Edits to a minibinder against a Winkia neuii protein

The target was the peptidoglycan binding-like domain-containing protein from Winkia neuii.

Target sequence: MPATAAAGPMSSSTASTSVSTISSQRVLSARGKCWGRVSKPITVGGEVWAPATRNGGSVNCYLEVDQINHNYAVRALQYSLKYGERISYVSIDGYYGPSVRRAISRTQNIYGLAADGVYGPATGSRMLWHHNFYGNGRWK

Starting binder sequence: MTAAEILKKMIKRFKKRKSKMSPKTRKLTENFLKAGEKALKNNEPVDKEEFERVLFFLGGDPDDDDFDDDD

A model of the two together, with the target as the first chain:
Amino acid sequence: MPATAAAGPMSSSTASTSVSTISSQRVLSARGKCWGRVSKPITVGGEVWAPATRNGGSVNCYLEVDQINHNYAVRALQYSLKYGERISYVSIDGYYGPSVRRAISRTQNIYGLAADGVYGPATGSRMLWHHNFYGNGRWK
Amino acid sequence: MTAAEILKKMIKRFKKRKSKMSPKTRKLTENFLKAGEKALKNNEPVDKEEFERVLFFLGGDPDDDDFDDDD
């Protein structure tokens, strides 16, 4: 009979900390929720609208599910999710709904981030942003 | 909106924002708008989704005195 087969560690672990609901994006976004947009240079040239604390403010802010409040920061995010990350089902309507959450989680997973569906500057610095003339690039 | 309506809004936003653009971006935008105007004058088809992308790009800072809210 063959020697003992190695029991591979194929078990998926679902262990989580007691307060694991806190997103690393929120923790890293010390300036709170994004409520505006800022012109952000990108690697391929030109500038794009990026979520910011306020219009012209800092990108160091977060976005999460909010289907009640229209938000120009969310529109900026949706635009580049749709055309930069090329996620065609995203609508540019200013509401962080289930489709945006799914798109962000997918984007985070692709870039090796915690895929919690909460946007923050770590996600923003990794994703592709769309410029209508220069194409897709990352923040400089 | 129709392509003509989108183009009209783009031209309005461009006039408000062109002084804040780099010279290269300004020229590219101007050429795009001129081509769009010519195409519509000649009843040639245009890429309406591309028009909407450029309209978004021209949207401006909402706190700016010249901000033009976009639907």
């Amino acid at each position: 009979m063959p020697a003992t087969a190695a029991a591979g560690p194929m078990s998926s672990s679902t262990a989580s900390t007691s307060v694991s609901t806190i997103s690393s994006q929120r923790v890293l976004s010390a300036r709170g929720k994004c409520w505006g947009r800022v012109s952000k240079p990108i690697t391929v040239g030109g500038e794009v609208w990026a979520p910011a604390t306020r219009n012209g403010g800092s990108v160091n802010c977060y976005l999460e599910v909010d289907q009640i409040n229209h938000n120009y920061a969310v529109r900026a995010l949706q635009y580049s999710l749709k055309y930069g990350e090329r996620i065609s089902y995203v609508s540019i309507d200013g509401y962080y709904g289930p489709s945006v959450r799914r798109a962000i989680s997918r984007t985070q997973n692709i870039y090796g981030l915690a895929a919690d569906g909460v946007y923050g500057p770590a996600t923003g610095s990794r994703m592709l942003w769309h410029h209508n003339f220069y194409g897709n690039g990352r923040w400089k | 909106m129709t392509a003509a309506e989108i183009l009209k809004k783009m031209i309005k936003r461009f006039k408000k924002r062109k002084s804040k653009m780099s010279p290269k971006t300004r020229k590219l935008t101007e050429n795009f708008l001129k081509a769009g105007e010519k195409a519509l004058k000649n009843n040639e088809p245009v890429d309406k989704e591309e028009f909407e992308r450029v309209l978004f790009f021209l949207g401006g800072d909402p706190d700016d005195d010249d901000f033009d809210d976009d639907d």

All structures and outcomes below are computed predictions, and none has been checked by experiment.

Design 1. D68M was predicted to strengthen binding relative to the starting binder. Asp68, in the binder's acidic C-terminal loop, had made no lasting contact, whereas the flexible, uncharged methionine lay against target Asn55, a plausible source of the gain. Nearby, a backbone hydrogen bond to target Arg37 passed from binder Gly60 to Gly59, and binder Asp61 and Pro62 lost contact with target Asn55 and Tyr72, respectively. This design became the baseline.

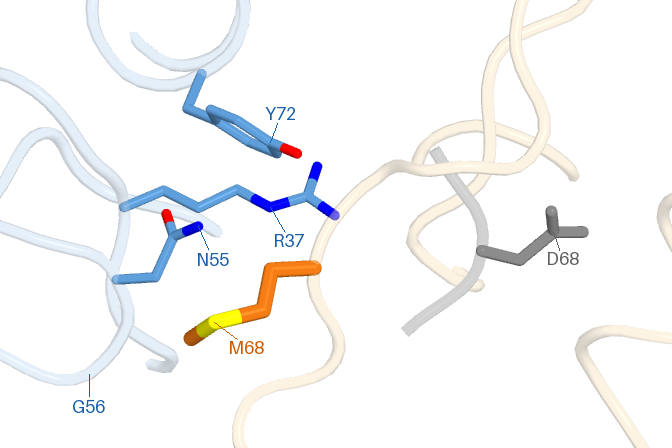
D68M near target Arg37, Asn55, Gly56 and Tyr72, with the old binder overlaid on the new pose, the old side chain gray, the new one orange and target residues blue. These views use one predicted model apiece and draw its polar contacts as dashes; the discussion ignores those that don't recur across predictions.

Design 2. With F56I, predicted binding was far weaker. Phe56, in the binder's third helix, had rested against target Trp49, Arg75 and Tyr79, with a backbone hydrogen bond to Trp49. The variant could not be placed reliably, suggesting that branched isoleucine was a poor substitute for a flat ring among these aromatic and arginine side chains.

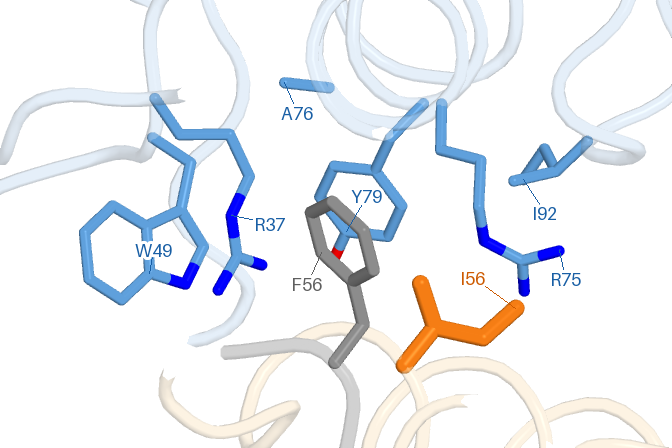
F56I among target Trp49, Arg75, Tyr79 and Ile92.

Design 3. F67Y was inferior to the baseline by the score. The binder's loop residue Phe67 had contacted target Arg37, Asn71 and Tyr72. Tyrosine adds only a hydroxyl, which may have been hard to accommodate, but the modelled complex was too uncertain to show why.

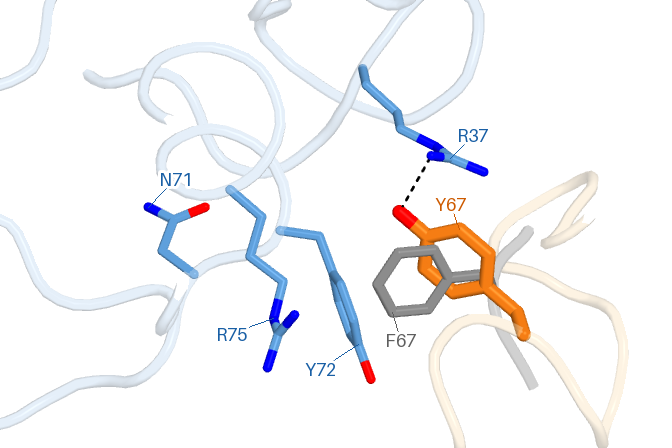
F67Y beside target Arg37, Asn71, Tyr72 and Arg75.

Design 4. R53L/F67Y was predicted to weaken binding greatly, and gave no dependable pose. Besides altering the loop ring again, it removed Arg53 of the binder's third helix, which had lain against target Tyr79 and Tyr83. The loss exceeded that of F67Y alone, suggesting a further cost from the shorter, uncharged leucine, although R53L was not tried separately.

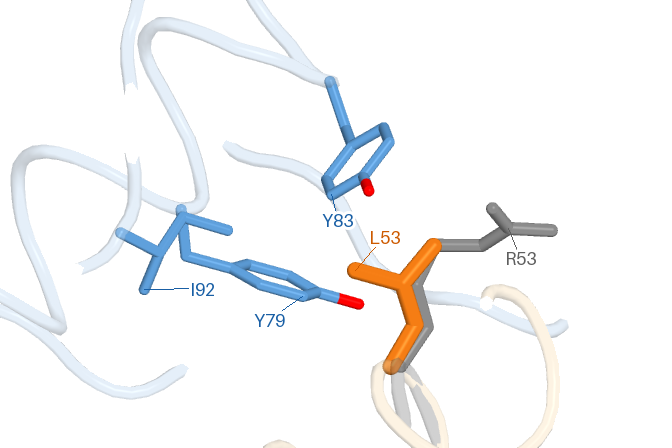
R53L, overlaid on the earlier pose, near target Tyr79, Tyr83 and Ile92.

Design 5. For F56H/D64S, predicted binding was much weaker, and the binder's position was unresolved. Binder Asp64, in the loop, had no persistent contact to lose, so the likelier cause was placing a smaller, more polar ring where Phe56 had met target Trp49, Arg75 and Tyr79. The two edits were not separated, however.

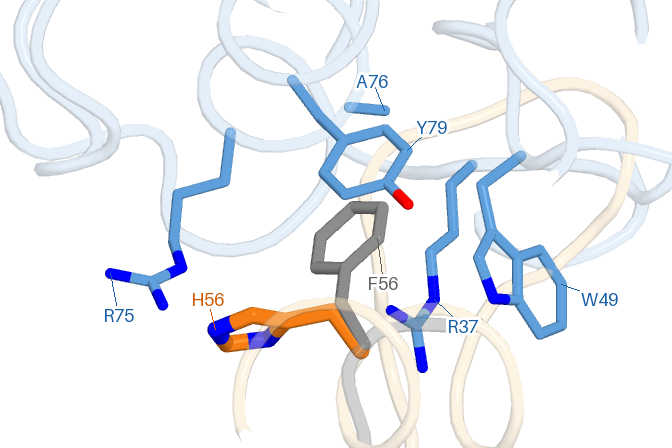
F56H, overlaid on the earlier pose, near target Trp49, Arg75 and Tyr79.

Design 6. R53P was far inferior by the score, and no trustworthy complex emerged. Proline lacks the reach that had let binder Arg53 cover target Tyr79 and Tyr83. It also cannot donate a backbone hydrogen bond, so it may have distorted the third helix.

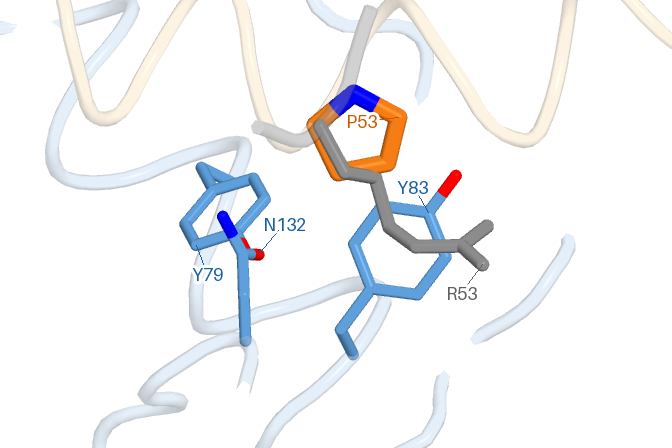
R53P facing target Tyr79, Tyr83 and Asn132.

Design 7. D61V was predicted to weaken binding. In the baseline, Asp61 of the binder's loop formed a salt bridge with target Arg75. Valine stayed against Arg75 and also touched target Tyr72, but this nonpolar contact apparently did not make up for the lost charge pairing.

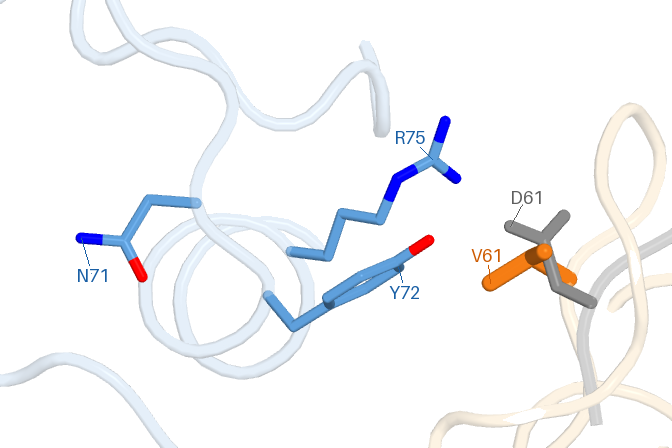
D61V next to target Asn71, Tyr72 and Arg75.

Design 8. F67W left predicted binding essentially unchanged. Where binder Phe67 had met target Arg37, Asn71 and Tyr72, tryptophan only grazed Tyr72. The larger ring was tolerated despite its sparser contact, which the structure did not explain, and the edit was not retained.

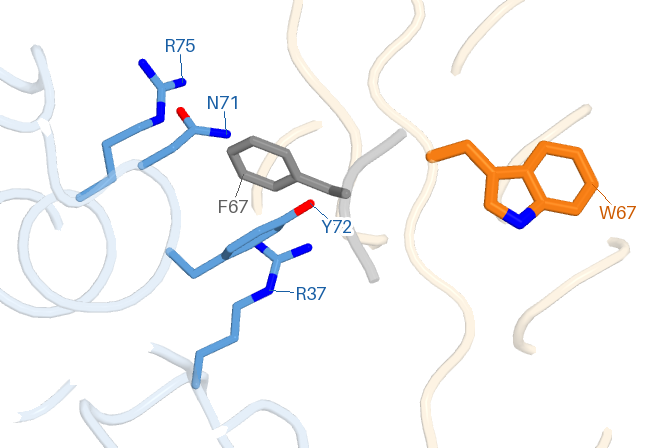
F67W beside target Arg37, Asn71, Tyr72 and Arg75.

Design 9. With F32Q, predicted binding became much weaker. Phe32, in the binder's second helix, had sat against Phe133 in a target loop, and with glutamine the complex could not be modelled with confidence. A polar amide probably could not replace this ring-to-ring contact, and may also have unsettled the binder's own hydrophobic packing.

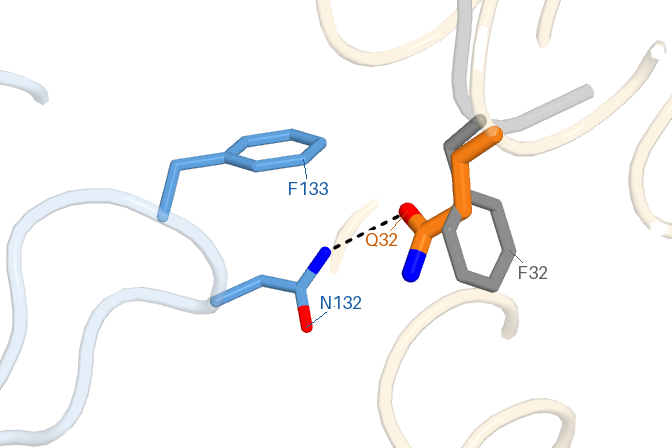
F32Q near target Asn132 and Phe133.

Design 10. L28H was inferior by the score. One helical turn from binder Phe32, Leu28 also leaned on target Phe133, and histidine kept that contact. The penalty may therefore have come from setting a polar ring against a hydrophobic one.

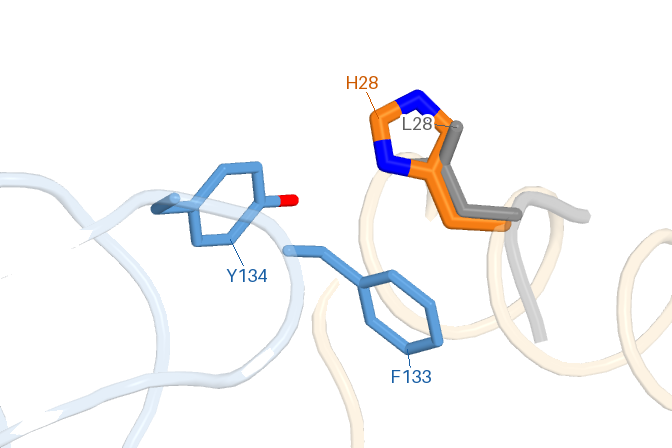
L28H beside target Phe133 and Tyr134.

Design 11. M68W scored about level with the baseline. In the binder's loop, tryptophan gave up methionine's contact with target Asn55, settled against target Arg37, Tyr72 and Arg75, and made a backbone hydrogen bond to Arg37. The broader contact brought no predicted benefit, and Met68 was kept.

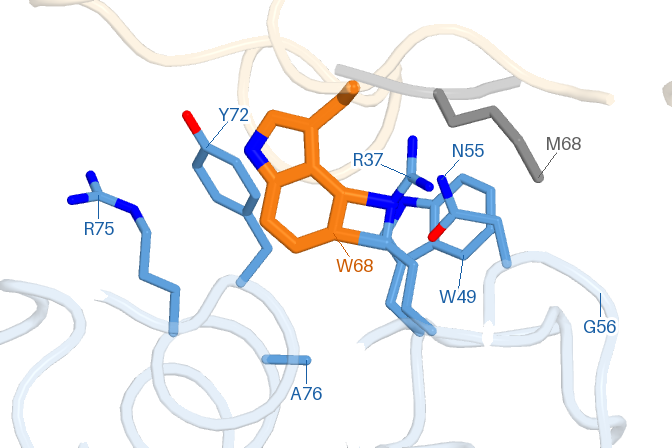
M68W near target Arg37, Asn55, Tyr72 and Arg75.

Design 12. Predicted binding was weaker with F67L, and the binder's placement became uncertain. Leucine preserved the hydrophobicity of binder Phe67 but not the ring that had met target Arg37, Asn71 and Tyr72. With designs 3 and 8, this suggested that the site preferred a large aromatic side chain without a hydroxyl.

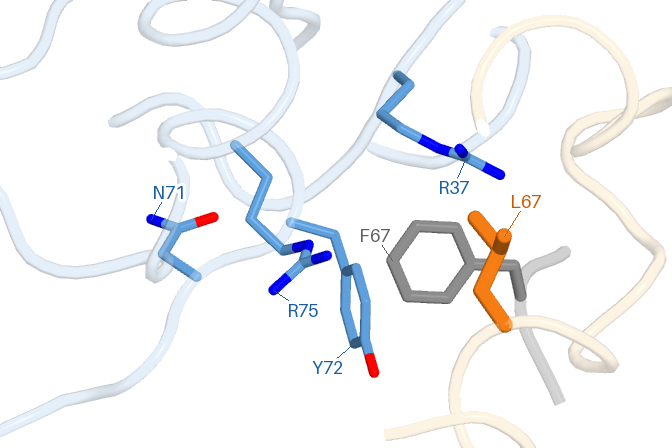
F67L beside target Arg37, Asn71, Tyr72 and Arg75.

Design 13. K24R/R53K was predicted to strengthen binding. In the binder's second helix, Arg24 lay against target Tyr134 as lysine had. In the third, Lys53 retained arginine's contacts with target Tyr79 and Tyr83 and also reached His130, forming a hydrogen bond to it. That bond offered a plausible explanation, but neither edit was tested alone. Both entered the baseline.

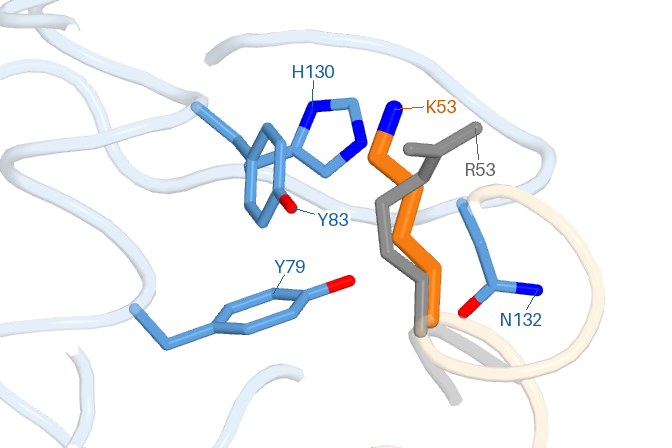
R53K among target Tyr79, Tyr83, His130 and Asn132.

Design 14. L28A was inferior to this baseline by the score. Binder Leu28 now touched both Phe133 and Tyr134 of the target, while the shorter alanine reached only Phe133. Binder Phe57 also lost contact with target Asn132, although Lys53 gained a backbone hydrogen bond to it. In this pose, the reduced packing probably accounted for the loss.

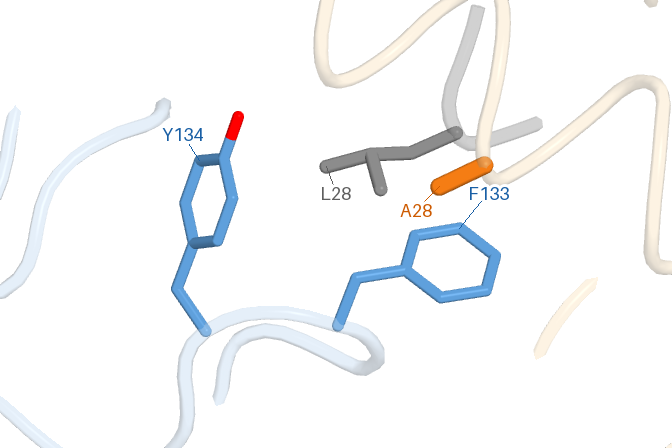
L28A near target Phe133 and Tyr134.

Design 15. With E52I, predicted binding was stronger. Neither glutamate nor isoleucine at this position in the binder's third helix held a contact with the target, so the effect appeared indirect. The pose shifted: binder Ser22 gained a backbone hydrogen bond to target Glu47, binder Thr25 hydrogen-bonded to target His131, and binder Arg13 approached the like-charged target Arg37. Binder Glu49 lost its hydrogen bond to target Tyr83, while binder Lys53 and Val54 came away from target Tyr79 and Asn132, respectively. E52I was carried forward.

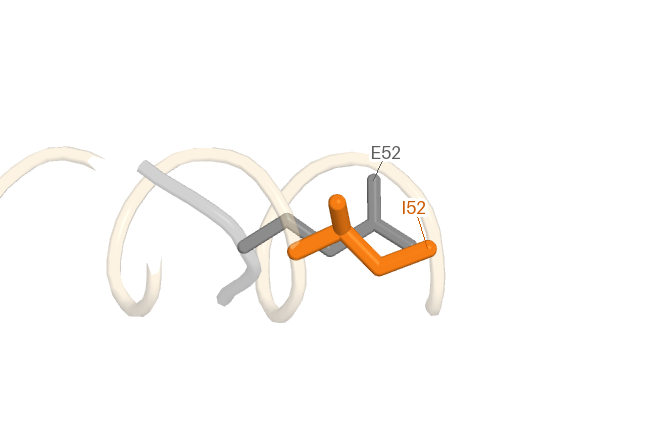
E52I, with no target residue near enough to be drawn.

Design 16. K53A was predicted to weaken binding severely. In the shifted baseline, binder Lys53 lay against target Tyr83 and His130 and hydrogen-bonded to His130 and Asn132. Alanine's methyl group could offer neither that reach nor a polar tip, which probably explained why no reliable pose was found.

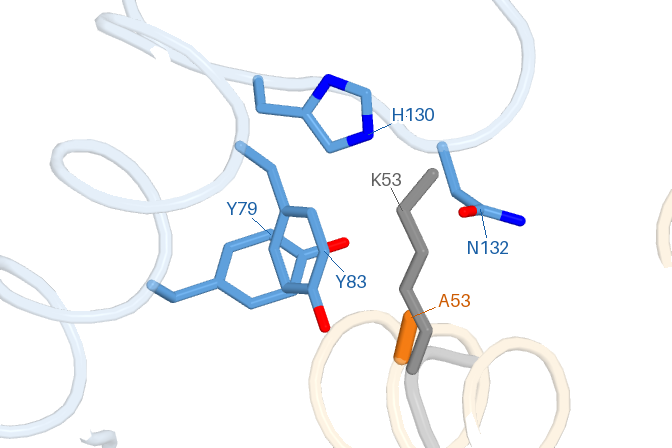
K53A facing target Tyr79, Tyr83, His130 and Asn132.

Design 17. K53W was far inferior by the score. Tryptophan lay against target Tyr79 and Tyr83 and hydrogen-bonded to Tyr83, but lysine's bonds to His130 and Asn132 disappeared. The bonds from binder Ser22 and Thr25 to target Glu47 and His131 also went, while Thr25 bonded to target Tyr134 and binder Phe56 regained target Trp49. Across the variants at position 53, a long, flexible, positive side chain appeared to matter more than bulk.

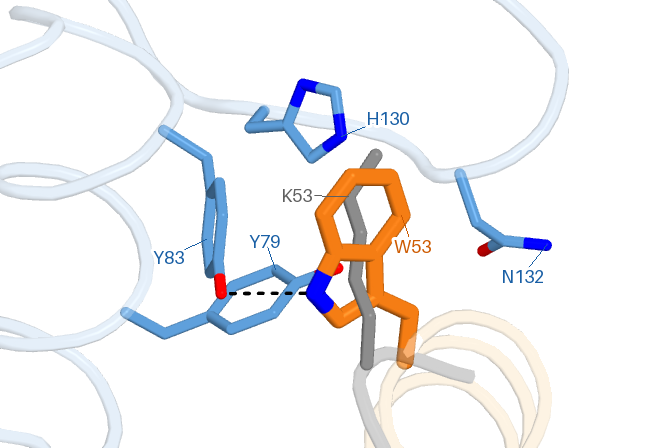
K53W among target Tyr79, Tyr83, His130 and Asn132.

Design 18. L28A, applied to the baseline that now contained E52I, was superior by the score. Here binder Leu28 had touched only target Phe133, whereas alanine contacted both Phe133 and Tyr134. Binder Arg24 gained a backbone hydrogen bond to target Tyr134, binder Thr25 a hydrogen bond to target Glu47, and binder Val54 a contact with target Phe133. The reversal from design 14 suggested that, in the shifted pose, a small side chain let the second helix sit closer. This design became the baseline.

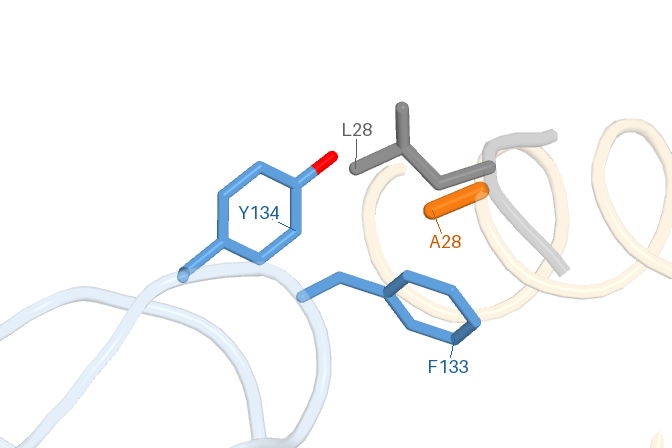
L28A beside target Phe133 and Tyr134.

Design 19. For L58Y, predicted binding was far weaker. Leu58, in the binder's third helix, had only brushed target Trp49, and tyrosine made no sustained target contact. The pose moved: binder Thr29 met target Phe133, but binder Ala28 left target Tyr134, binder Asp61 lost its hydrogen bond to target Tyr72, and binder Arg13 drew away from target Arg37. The larger, more polar side chain may have disturbed packing within the binder.

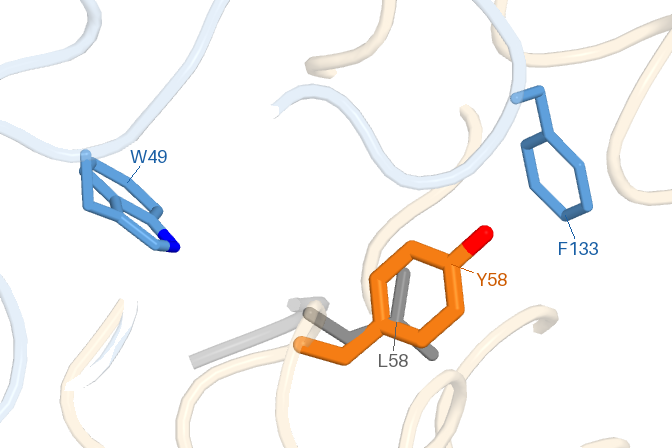
L58Y near target Trp49 and Phe133.

Design 18 was the best overall, carrying K24R/L28A/E52I/R53K/D68M. It was far superior to the starting binder by the score, and its interface was predicted with confidence.

Final binder sequence: MTAAEILKKMIKRFKKRKSKMSPRTRKATENFLKAGEKALKNNEPVDKEEFIKVLFFLGGDPDDDDFMDDD

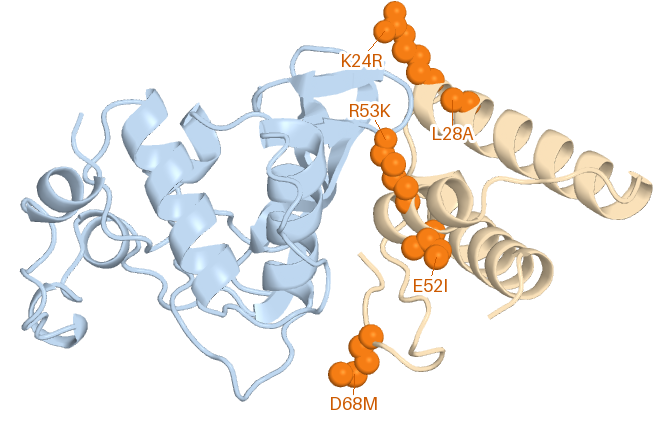
The final complex, with the target pale blue, the binder pale orange and side chains that differ from the start as orange spheres.

For this target, the predictions favored hydrophobic side chains against its exposed rings. Binder Phe32 met target Phe133, and Phe56 finished against target Tyr79 and Ile92. Binder Phe57, never edited, spanned target Tyr79 and His131 to Phe133. Position 28, facing target Phe133 and Tyr134, favored a nonpolar residue sized to the pose: leucine before E52I and alanine after it. In the binder's loop, position 67 favored phenylalanine or tryptophan near target Tyr72, and position 68 methionine or tryptophan.

The favored polar contacts were a long, positive side chain at binder position 53, with lysine reaching target Tyr83 and His130, and aspartate at 61, paired with target Arg75. In the final model, binder Ser22, Arg24 and Thr25 added hydrogen bonds to target Glu47, His131 and Tyr134, and binder Asp69 paired with target Arg37, although their individual contributions were not tested. Isoleucine at 52 and leucine at 58 were favored despite little or no direct contact.

The predictions argued against polar residues at binder positions 28 and 32, replacing Phe56, short or rigid side chains at 53, tyrosine at 58, valine at 61, and tyrosine or leucine at 67. Extra contacts alone did not ensure stronger predicted binding, and an edit's value could reverse once the pose changed.